Antibody Fv designs against a Sphingobacteriaceae DUF4258 domain-containing protein

The target was a DUF4258 domain-containing protein from Sphingobacteriaceae.

Target sequence: MDFIFSNHALQQINLRNISSKTVERIMENTDQILKQENKLIYQSLIRGDDKDYLIRIFVNHLVDPAVIITAYKTSKINKYL

Starting Fv, numbered sequentially along each chain: VH: EVQLVESGGGLVQPGGSLRLSCAASGFTISSNNMHWVRQAPGKGLEWVGLILHSSGRTIYDPKFQDRATISADNSKNTAYLQMNSLRAEDTAVYYCARDLFPYRLYWGQGTLVTVSS VL: DIQMTQSPSSLSASVGDRVTITCRASRDIRDNLNWYQQKPGKAPKVLIYYADSLEEGVPSRFSGSGSGTDYTLTISSLQPEDFATYYCLQVYKFPNTFGQGTKVEIK

In silico complex, binder last:
């Protein structure tokens, strides 16, 4: 799936210390794609220095190219896996 | 063409162990989550677990957590399911499945495991 | 774990009948539900993904609907080749869990 970042997504990943390269890598090769309302959530486990994190990427797939709306990372892995 | 071929089934005594193989062709298992699902004769489908391709992390249904191990050998393009402490209720056809996004499982033909004295 | 309760466990219907199979999840699964068809002696194959998306090559008489905890597979006009067992699978959380299955028999 071809995709682009929204300006909001670029701002949010910068604030959350998630590199755009990490987001792009997950979009290319993800652990899961979940549906929520009219969006897809691409999510993958990433091993951090201290602990594992789940990165969740929200995508508007109803447009072409698809638009990355936002992304965040969480240590609450069991809540979402 | 894409194929999944399970092997390693057969007759095993209670308390025994076995290792099932899932040889893949037409795609690379390092790019796909690989699932194991079983079906006892005349019964429904039961998810055993998977290996996540990106991290190599494995996730199991809790009922198998302490006696199942899923692994992959990327150089042989093969996934494995090791089962220990087998019981009669583990008698089933065991399928491997390729997870084709979004969550569309494509299955092999299965291999029968019979646990009996 | 998320339990999937599928009903009915079996049904008999005539060619041309409308058939409805339901799955109920023990919690909201946000449309992350797939439907599989399994014919005797064969591996299952996917019919519907994300509750209502039809897999390529699957006849349009198959449809999926529902949201939240309640999901339905409908066969609008049953054909002889639709004699099979049907399963739902929730793919929202691990462990992924199947419904018990619905065996569709033709009268």
């Amino acid at each position: 799936m071809d995709f682009i970042f929204s300006n909001h997504a670029l701002q949010q990943i910068n604030l959350r210390n998630i590199s755009s390269k990490t987001v792009e890598r997950i979009m290319e090769n993800t652990d899961q794609i979940l549906k929520q309302e009219n969006k897809l959530i691409y999510q993958s486990l990433i091993r951090g220095d201290d602990k594992d994190y789940l990165i969740r990427i929200f995508v508007n797939h109803l447009v072409d190219p698809a638009v990355i709306i936002t992304a965040y990372k969480t240590s609450k892995i069991n809540k979402y896996l | 063409e894409v194929q999944l071929v399970e092997s390693g089934g057969g007759l095993v005594q209670p308390g025994g162990s076995l290792r099932l193989s899932c040889a893949a062709s037409g795609f690379t298992i390092s790019s796909n989550n690989m699932h194991w699902v079983r079906q006892a004769p005349g019964k429904g489908l039961e998810w055993v677990g998977l290996i996540l391709h990106s991290s190599g992390r494995t996730i199991y249904d809790p009922k198998f957590q302490d006696r199942a191990t899923i692994s992959a050998d990327n150089s042989k393009n093969t996934a494995y399911l090791q089962m220990n402490s087998l019981r009669a209720e583990d008698t089933a056809v065991y399928y491997c499945a390729r997870d084709l996004f979004p969550y569309r499982l494509y299955w092999g033909q299965g291999t029968l495991v019979t646990v009996s004295s | 774990d998320i339990q999937m309760t599928q009903s009915p466990s079996s049904l008999s219907a005539s060619v041309g009948d409308r058939v409805t199979i339901t799955c109920r999840a023990s919690r909201d699964i946000r449309d992350n539900l797939n439907w599989y068809q399994q014919k005797p002696g064969k591996a299952p194959k996917v019919l519907i993904y994300y509750a209502d998306s039809l897999e390529e090559g699957v006849p349009s008489r198959f449809s999926g609907s529902g949201s939240g905890t309640d999901y339905t597979l409908t066969i609008s006009s049953l054909q002889p080749e639709d004699f099979a067992t049907y399963y739902c699978l929730q793919v929202y959380k691990f462990p992924n869990t199947f419904g018990q299955g619905t065996k569709v028999e033709i009268k």

All structures and binding effects described here were computed, not measured.

The first design carried heavy S31N, which was likely neutral for binding relative to the starting Fv. The CDR-H1 serine had only grazed target N29, and the longer asparagine hydrogen-bonded to it. An exposed hydrogen bond often just replaces one to water, which may explain the lack of gain. The starting Fv remained the working design.

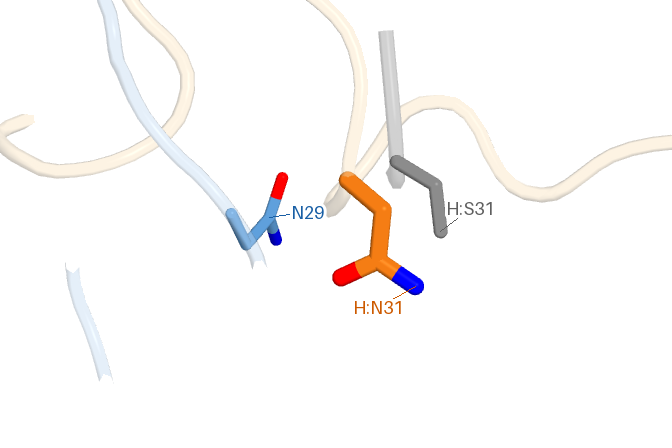
Heavy S31N beside target N29, with the old side chain gray, the new one orange and the target blue. Only one of the repeated predictions is pictured each time, with dashes for its possible hydrogen bonds; the text follows the consensus of the predictions, so the two can differ.

Heavy R57Y with light Y50D reduced predicted affinity. In CDR-H2, tyrosine kept the arginine's contact with target L45, gave up a salt bridge to target D52 and removed a positive charge near target R47. In CDR-L2, Y50 had hydrogen-bonded to the backbone of target I33 and lain against K35 and L40, whereas the short aspartate hardly reached K35. Either mutation could have been responsible, though position 50 lost more contact. Neither was kept.

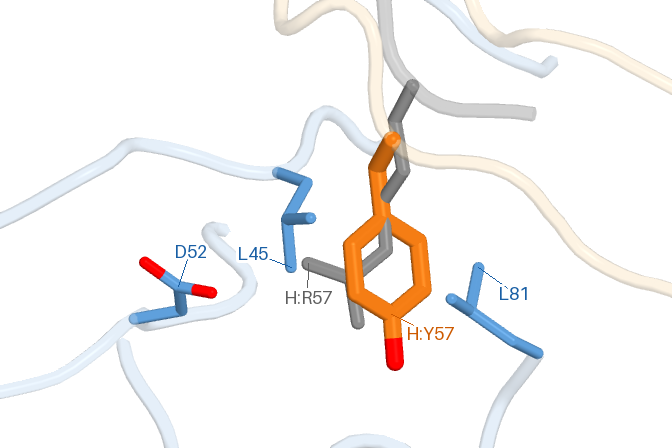
Heavy R57Y with target L45, D52 and L81.

Light F94V fell far below the working design in predicted binding. The CDR-L3 phenylalanine had rested against target Q32 and the C-terminal L81. With valine, the complex could not be modelled with confidence, so its contacts were unknown. A much smaller side chain plausibly left this spot unfilled, and F94 stayed.

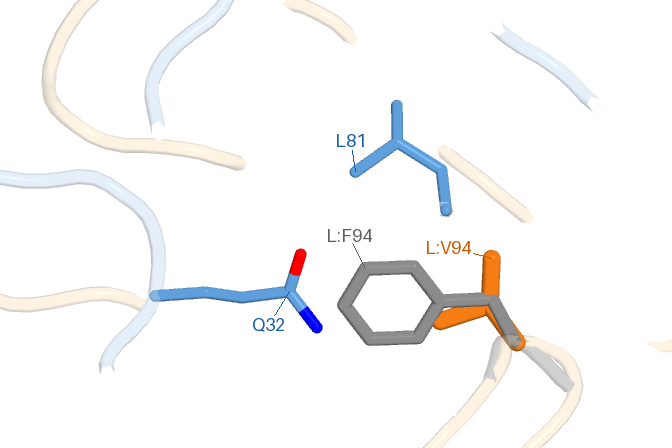
Light F94V laid onto the earlier design's pose, with target Q32 and L81.

The binder was next altered by heavy R57T and light Y50R, and its predicted grip stayed about as it was. Threonine still met target L45 and hydrogen-bonded to R47, with no salt bridge to target D52. Arginine at light 50 lost the backbone hydrogen bond but still lay along target K35 and L40. Reach may therefore have mattered more than aromaticity there, although one mutation could have masked the other. The working design was unchanged.

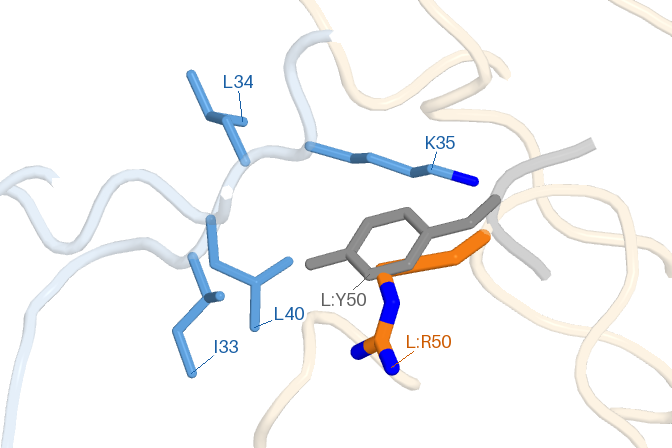
Light Y50R with target I33, L34, K35 and L40.

A design with heavy R57Y and heavy F101I was predicted to bind far more strongly than the working design. Y57 again kept target L45 while shedding both the salt bridge and the like-charge pairing, and neighboring heavy S55 came into contact with target R47. In CDR-H3, isoleucine covered target T30, D31 and I33, just as phenylalanine had. Less repulsion or a closer aliphatic fit might have helped, but the contacts did not explain so large a gain, and neither mutation was tested alone. The result did shift suspicion for the earlier paired loss toward light Y50D. Both mutations entered the working design.

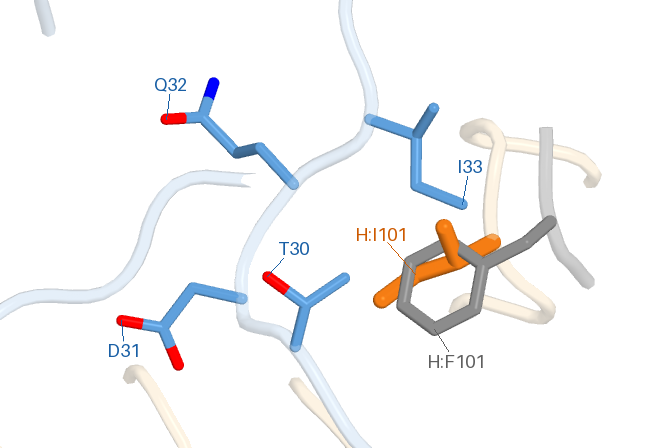
Heavy F101I with target T30, D31, Q32 and I33.

For light P95R, the prediction was enhanced binding. The CDR-L3 proline had made no consistent contact, while arginine, whose long stem can cover a hydrophobic neighbor, settled against target L81. Heavy I59 also reached L81, heavy H53 gained a hydrogen bond to target N29, and light D52 formed a salt bridge with target K35, though light F94 lost a backbone hydrogen bond to L81. Better enclosure of that leucine was a plausible cause, as was a loop freed from proline's constraint. R95 was carried forward.

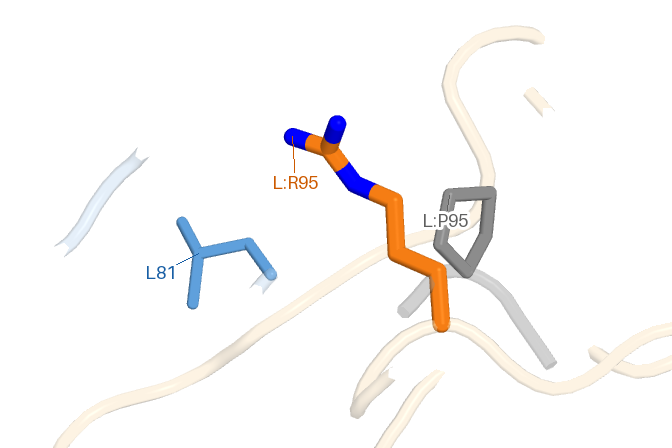
Light P95R with target L81.

Heavy G56H with light V91N was likely neutral relative to the updated working design. Histidine in CDR-H2 only skimmed target R47, as glycine had. Position 91 in CDR-L3 hydrogen-bonded to target Q32 through its backbone, which asparagine could do as well as valine. Neither side chain added a contact, and neither was kept.

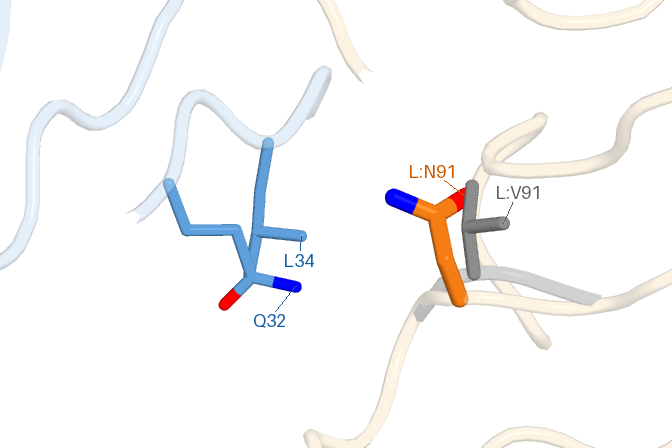
Light V91N with target Q32 and L34.

The heavy N33F and heavy S55N pair sharply reduced predicted affinity. N33 in CDR-H1 had hydrogen-bonded to the backbone of target D31, and phenylalanine could only lean on that residue. Position 55 in CDR-H2 exchanged a backbone hydrogen bond to target R47 for a bond to the backbone of L45. Heavy H53 and I101 also lost their contacts with target T30. A bulky ring in place of a small polar partner may have disturbed this patch, but the two effects could not be separated. Both mutations were dropped.

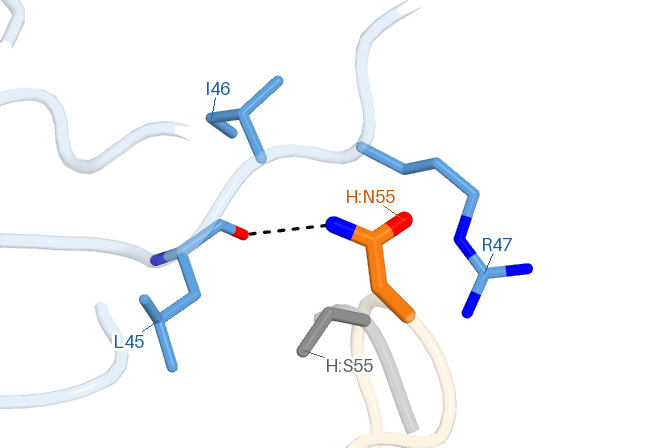
Heavy S55N with target L45, I46 and R47.

Heavy I101V with light D52E roughly matched the working design in predicted binding. Isoleucine had spanned target T30 through I33, while the smaller valine retained only I33. Glutamate in CDR-L2 preserved the salt bridge to target K35. Unless the mutations offset each other, the hydrophobic contact with I33 seemed to be the useful part of position 101. The working design stood.

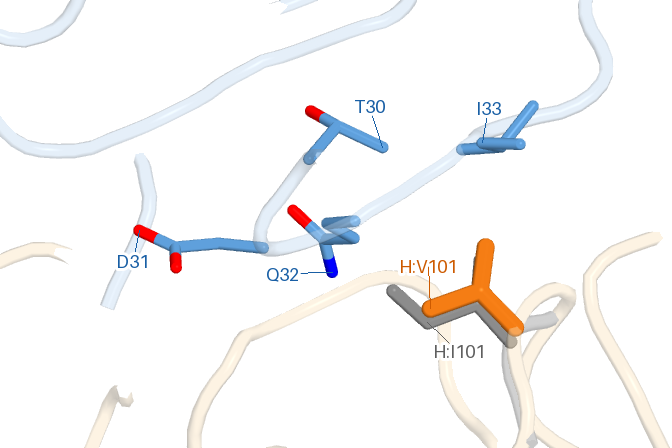
Heavy I101V with target T30, D31, Q32 and I33.

Changing the binder by light F94L loosened its predicted grip. In the working design, the ring touched target L54 as well as Q32 and L81. Leucine held the latter two but fell short of L54, and the heavy H53 hydrogen bond to target N29 and the light D52 salt bridge also disappeared. As with valine, hydrophobicity without the ring's size and shape appeared insufficient. F94 was retained.

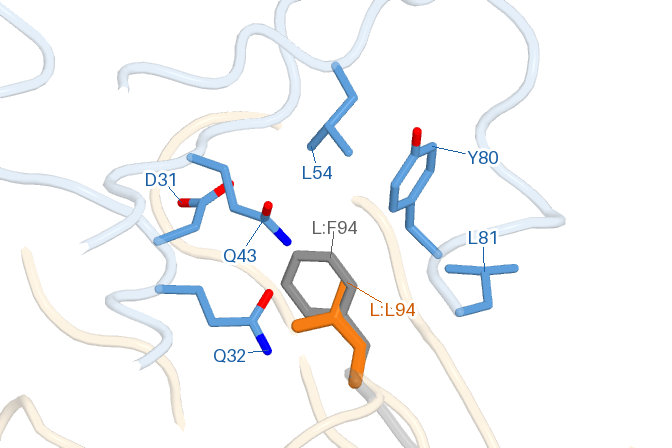
Light F94L with target Q32, L54, L81 and nearby residues.

A design with light N32D and light F94I was expected to bind far more weakly than the working design. Aspartate in CDR-L1 kept the contact with target L34 and the hydrogen bond to the K35 backbone, but no longer lay against that lysine and formed no salt bridge. Isoleucine missed target L54, despite gaining a main-chain hydrogen bond with Y80, and light V91 lost its bond to target Q32. The result fitted a need for the ring at 94, though the added charge could have contributed. Neither mutation was kept.

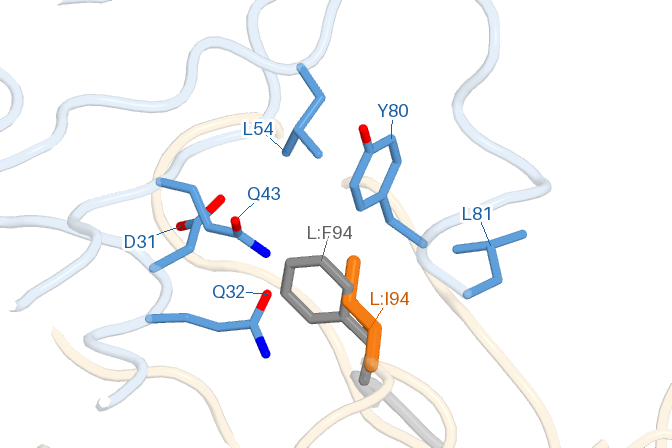
Light F94I with target Q32, L54, Y80, L81 and nearby residues.

Light D52N was predicted to do little to binding. The neutral amide gave up the salt bridge and only brushed target K35. Together with the glutamate design, this suggested that the ion pair was worth little, perhaps because water competed for both charges. D52 stayed in the working design.

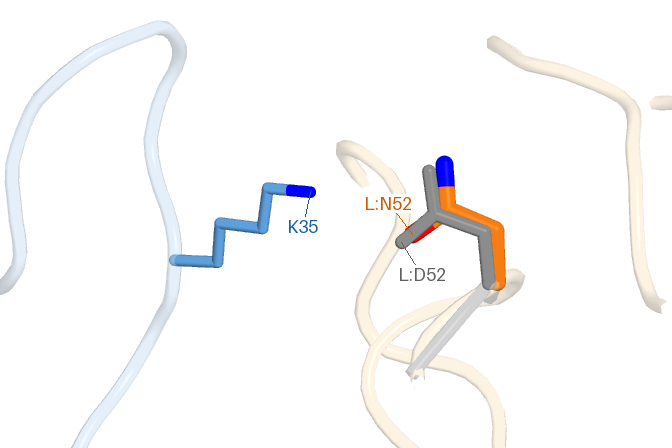
Light D52N with target K35.

Heavy S55K with light F94T was likely very detrimental to binding. Position 55 lost its backbone hydrogen bond to target R47 and placed a positive charge in that arginine's vicinity. Threonine at 94 hydrogen-bonded to target Q32 and still touched L81, but missed L54. Light N32 also lost contact with target L34, and light V91 lost its bond to Q32. Losing the ring could have accounted for much of the drop, although the lysine's share was unknown. Both were discarded.

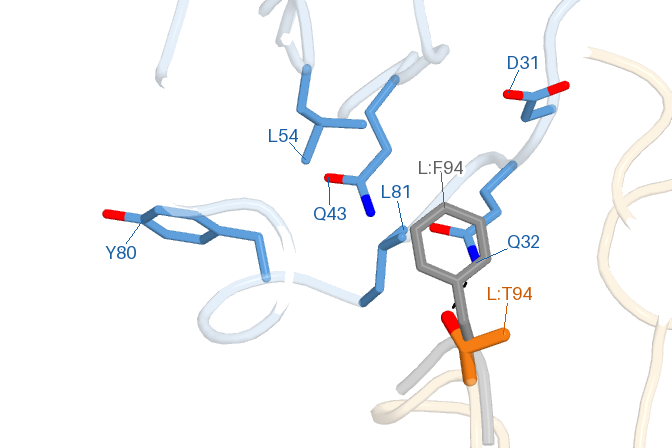
Light F94T with target Q32, L54, L81 and nearby residues.

The heavy L52I and light Y50T mutations lowered predicted affinity. Isoleucine in CDR-H2 met target D31 and L45, as leucine had. Light Y50 had covered target I33, L34, K35 and L40 and hydrogen-bonded to the I33 backbone, while threonine reached only K35. That lysine also switched its salt bridge from light D52 to light D31. The short side chain at 50 was the likelier cause, consistent with the aspartate design, but was not isolated. The working design was retained.

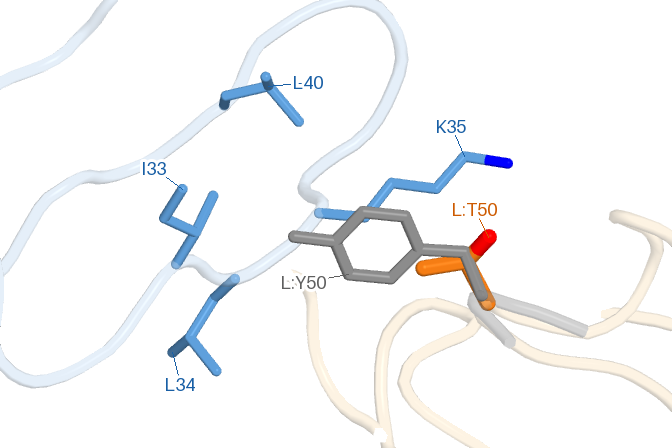
Light Y50T with target I33, L34, K35 and L40.

Heavy S54T was about level with the working design in predicted binding. Threonine kept the CDR-H2 hydrogen bond to target D31 and added some packing there, but lost the bond to the backbone of target L45. Heavy H53's contacts with target N29 and the light D52 salt bridge also lapsed at no evident cost. The mutation was not adopted.

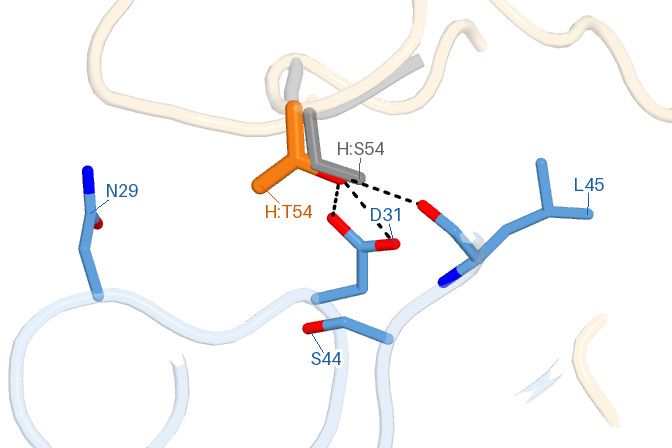
Heavy S54T with target N29, D31, S44 and L45.

The best design overall carried heavy R57Y, heavy F101I and light P95R. It was predicted to bind far better than the starting Fv, with a confidently modelled interface.

Its sequence: VH: EVQLVESGGGLVQPGGSLRLSCAASGFTISSNNMHWVRQAPGKGLEWVGLILHSSGYTIYDPKFQDRATISADNSKNTAYLQMNSLRAEDTAVYYCARDLIPYRLYWGQGTLVTVSS VL: DIQMTQSPSSLSASVGDRVTITCRASRDIRDNLNWYQQKPGKAPKVLIYYADSLEEGVPSRFSGSGSGTDYTLTISSLQPEDFATYYCLQVYKFRNTFGQGTKVEIK

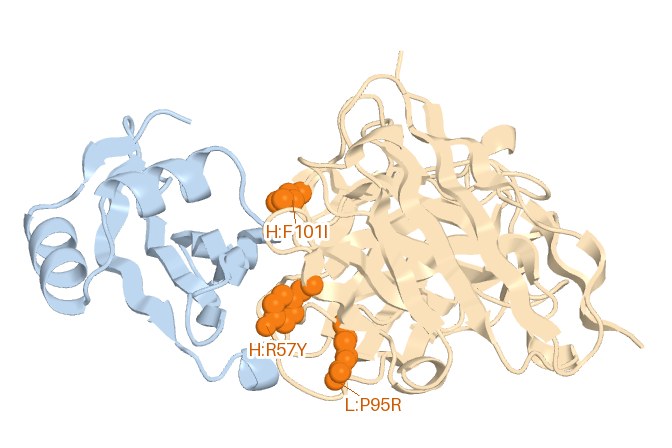
The whole final complex, with the target pale blue, the binder pale orange and side chains that differ from the start as orange spheres.

The predictions favored a binder that followed the target from T30 to K35 and enclosed L81. The clearest preference was for phenylalanine at light 94, against target Q32, L54 and L81, since every design with a smaller residue there did worse. Arginine was favored over proline at light 95. Evidence from paired mutations pointed to a long side chain at light 50 to cover target K35 and L40, an aliphatic residue at heavy 101 against target I33, and an uncharged residue at heavy 57 near target L45 and R47, with tyrosine and isoleucine at 57 and 101 the best combination.

The predictions also favored keeping the small polar residues that bonded to the target: heavy N33 and S55, light N32, and serine or threonine at heavy 54. Bulk at heavy 33, asparagine or lysine at heavy 55, acid at light 32 and short residues at light 50 appeared only in weaker designs, though always alongside another mutation. An extra hydrogen bond to target N29 or a salt bridge to target K35 offered little predicted benefit.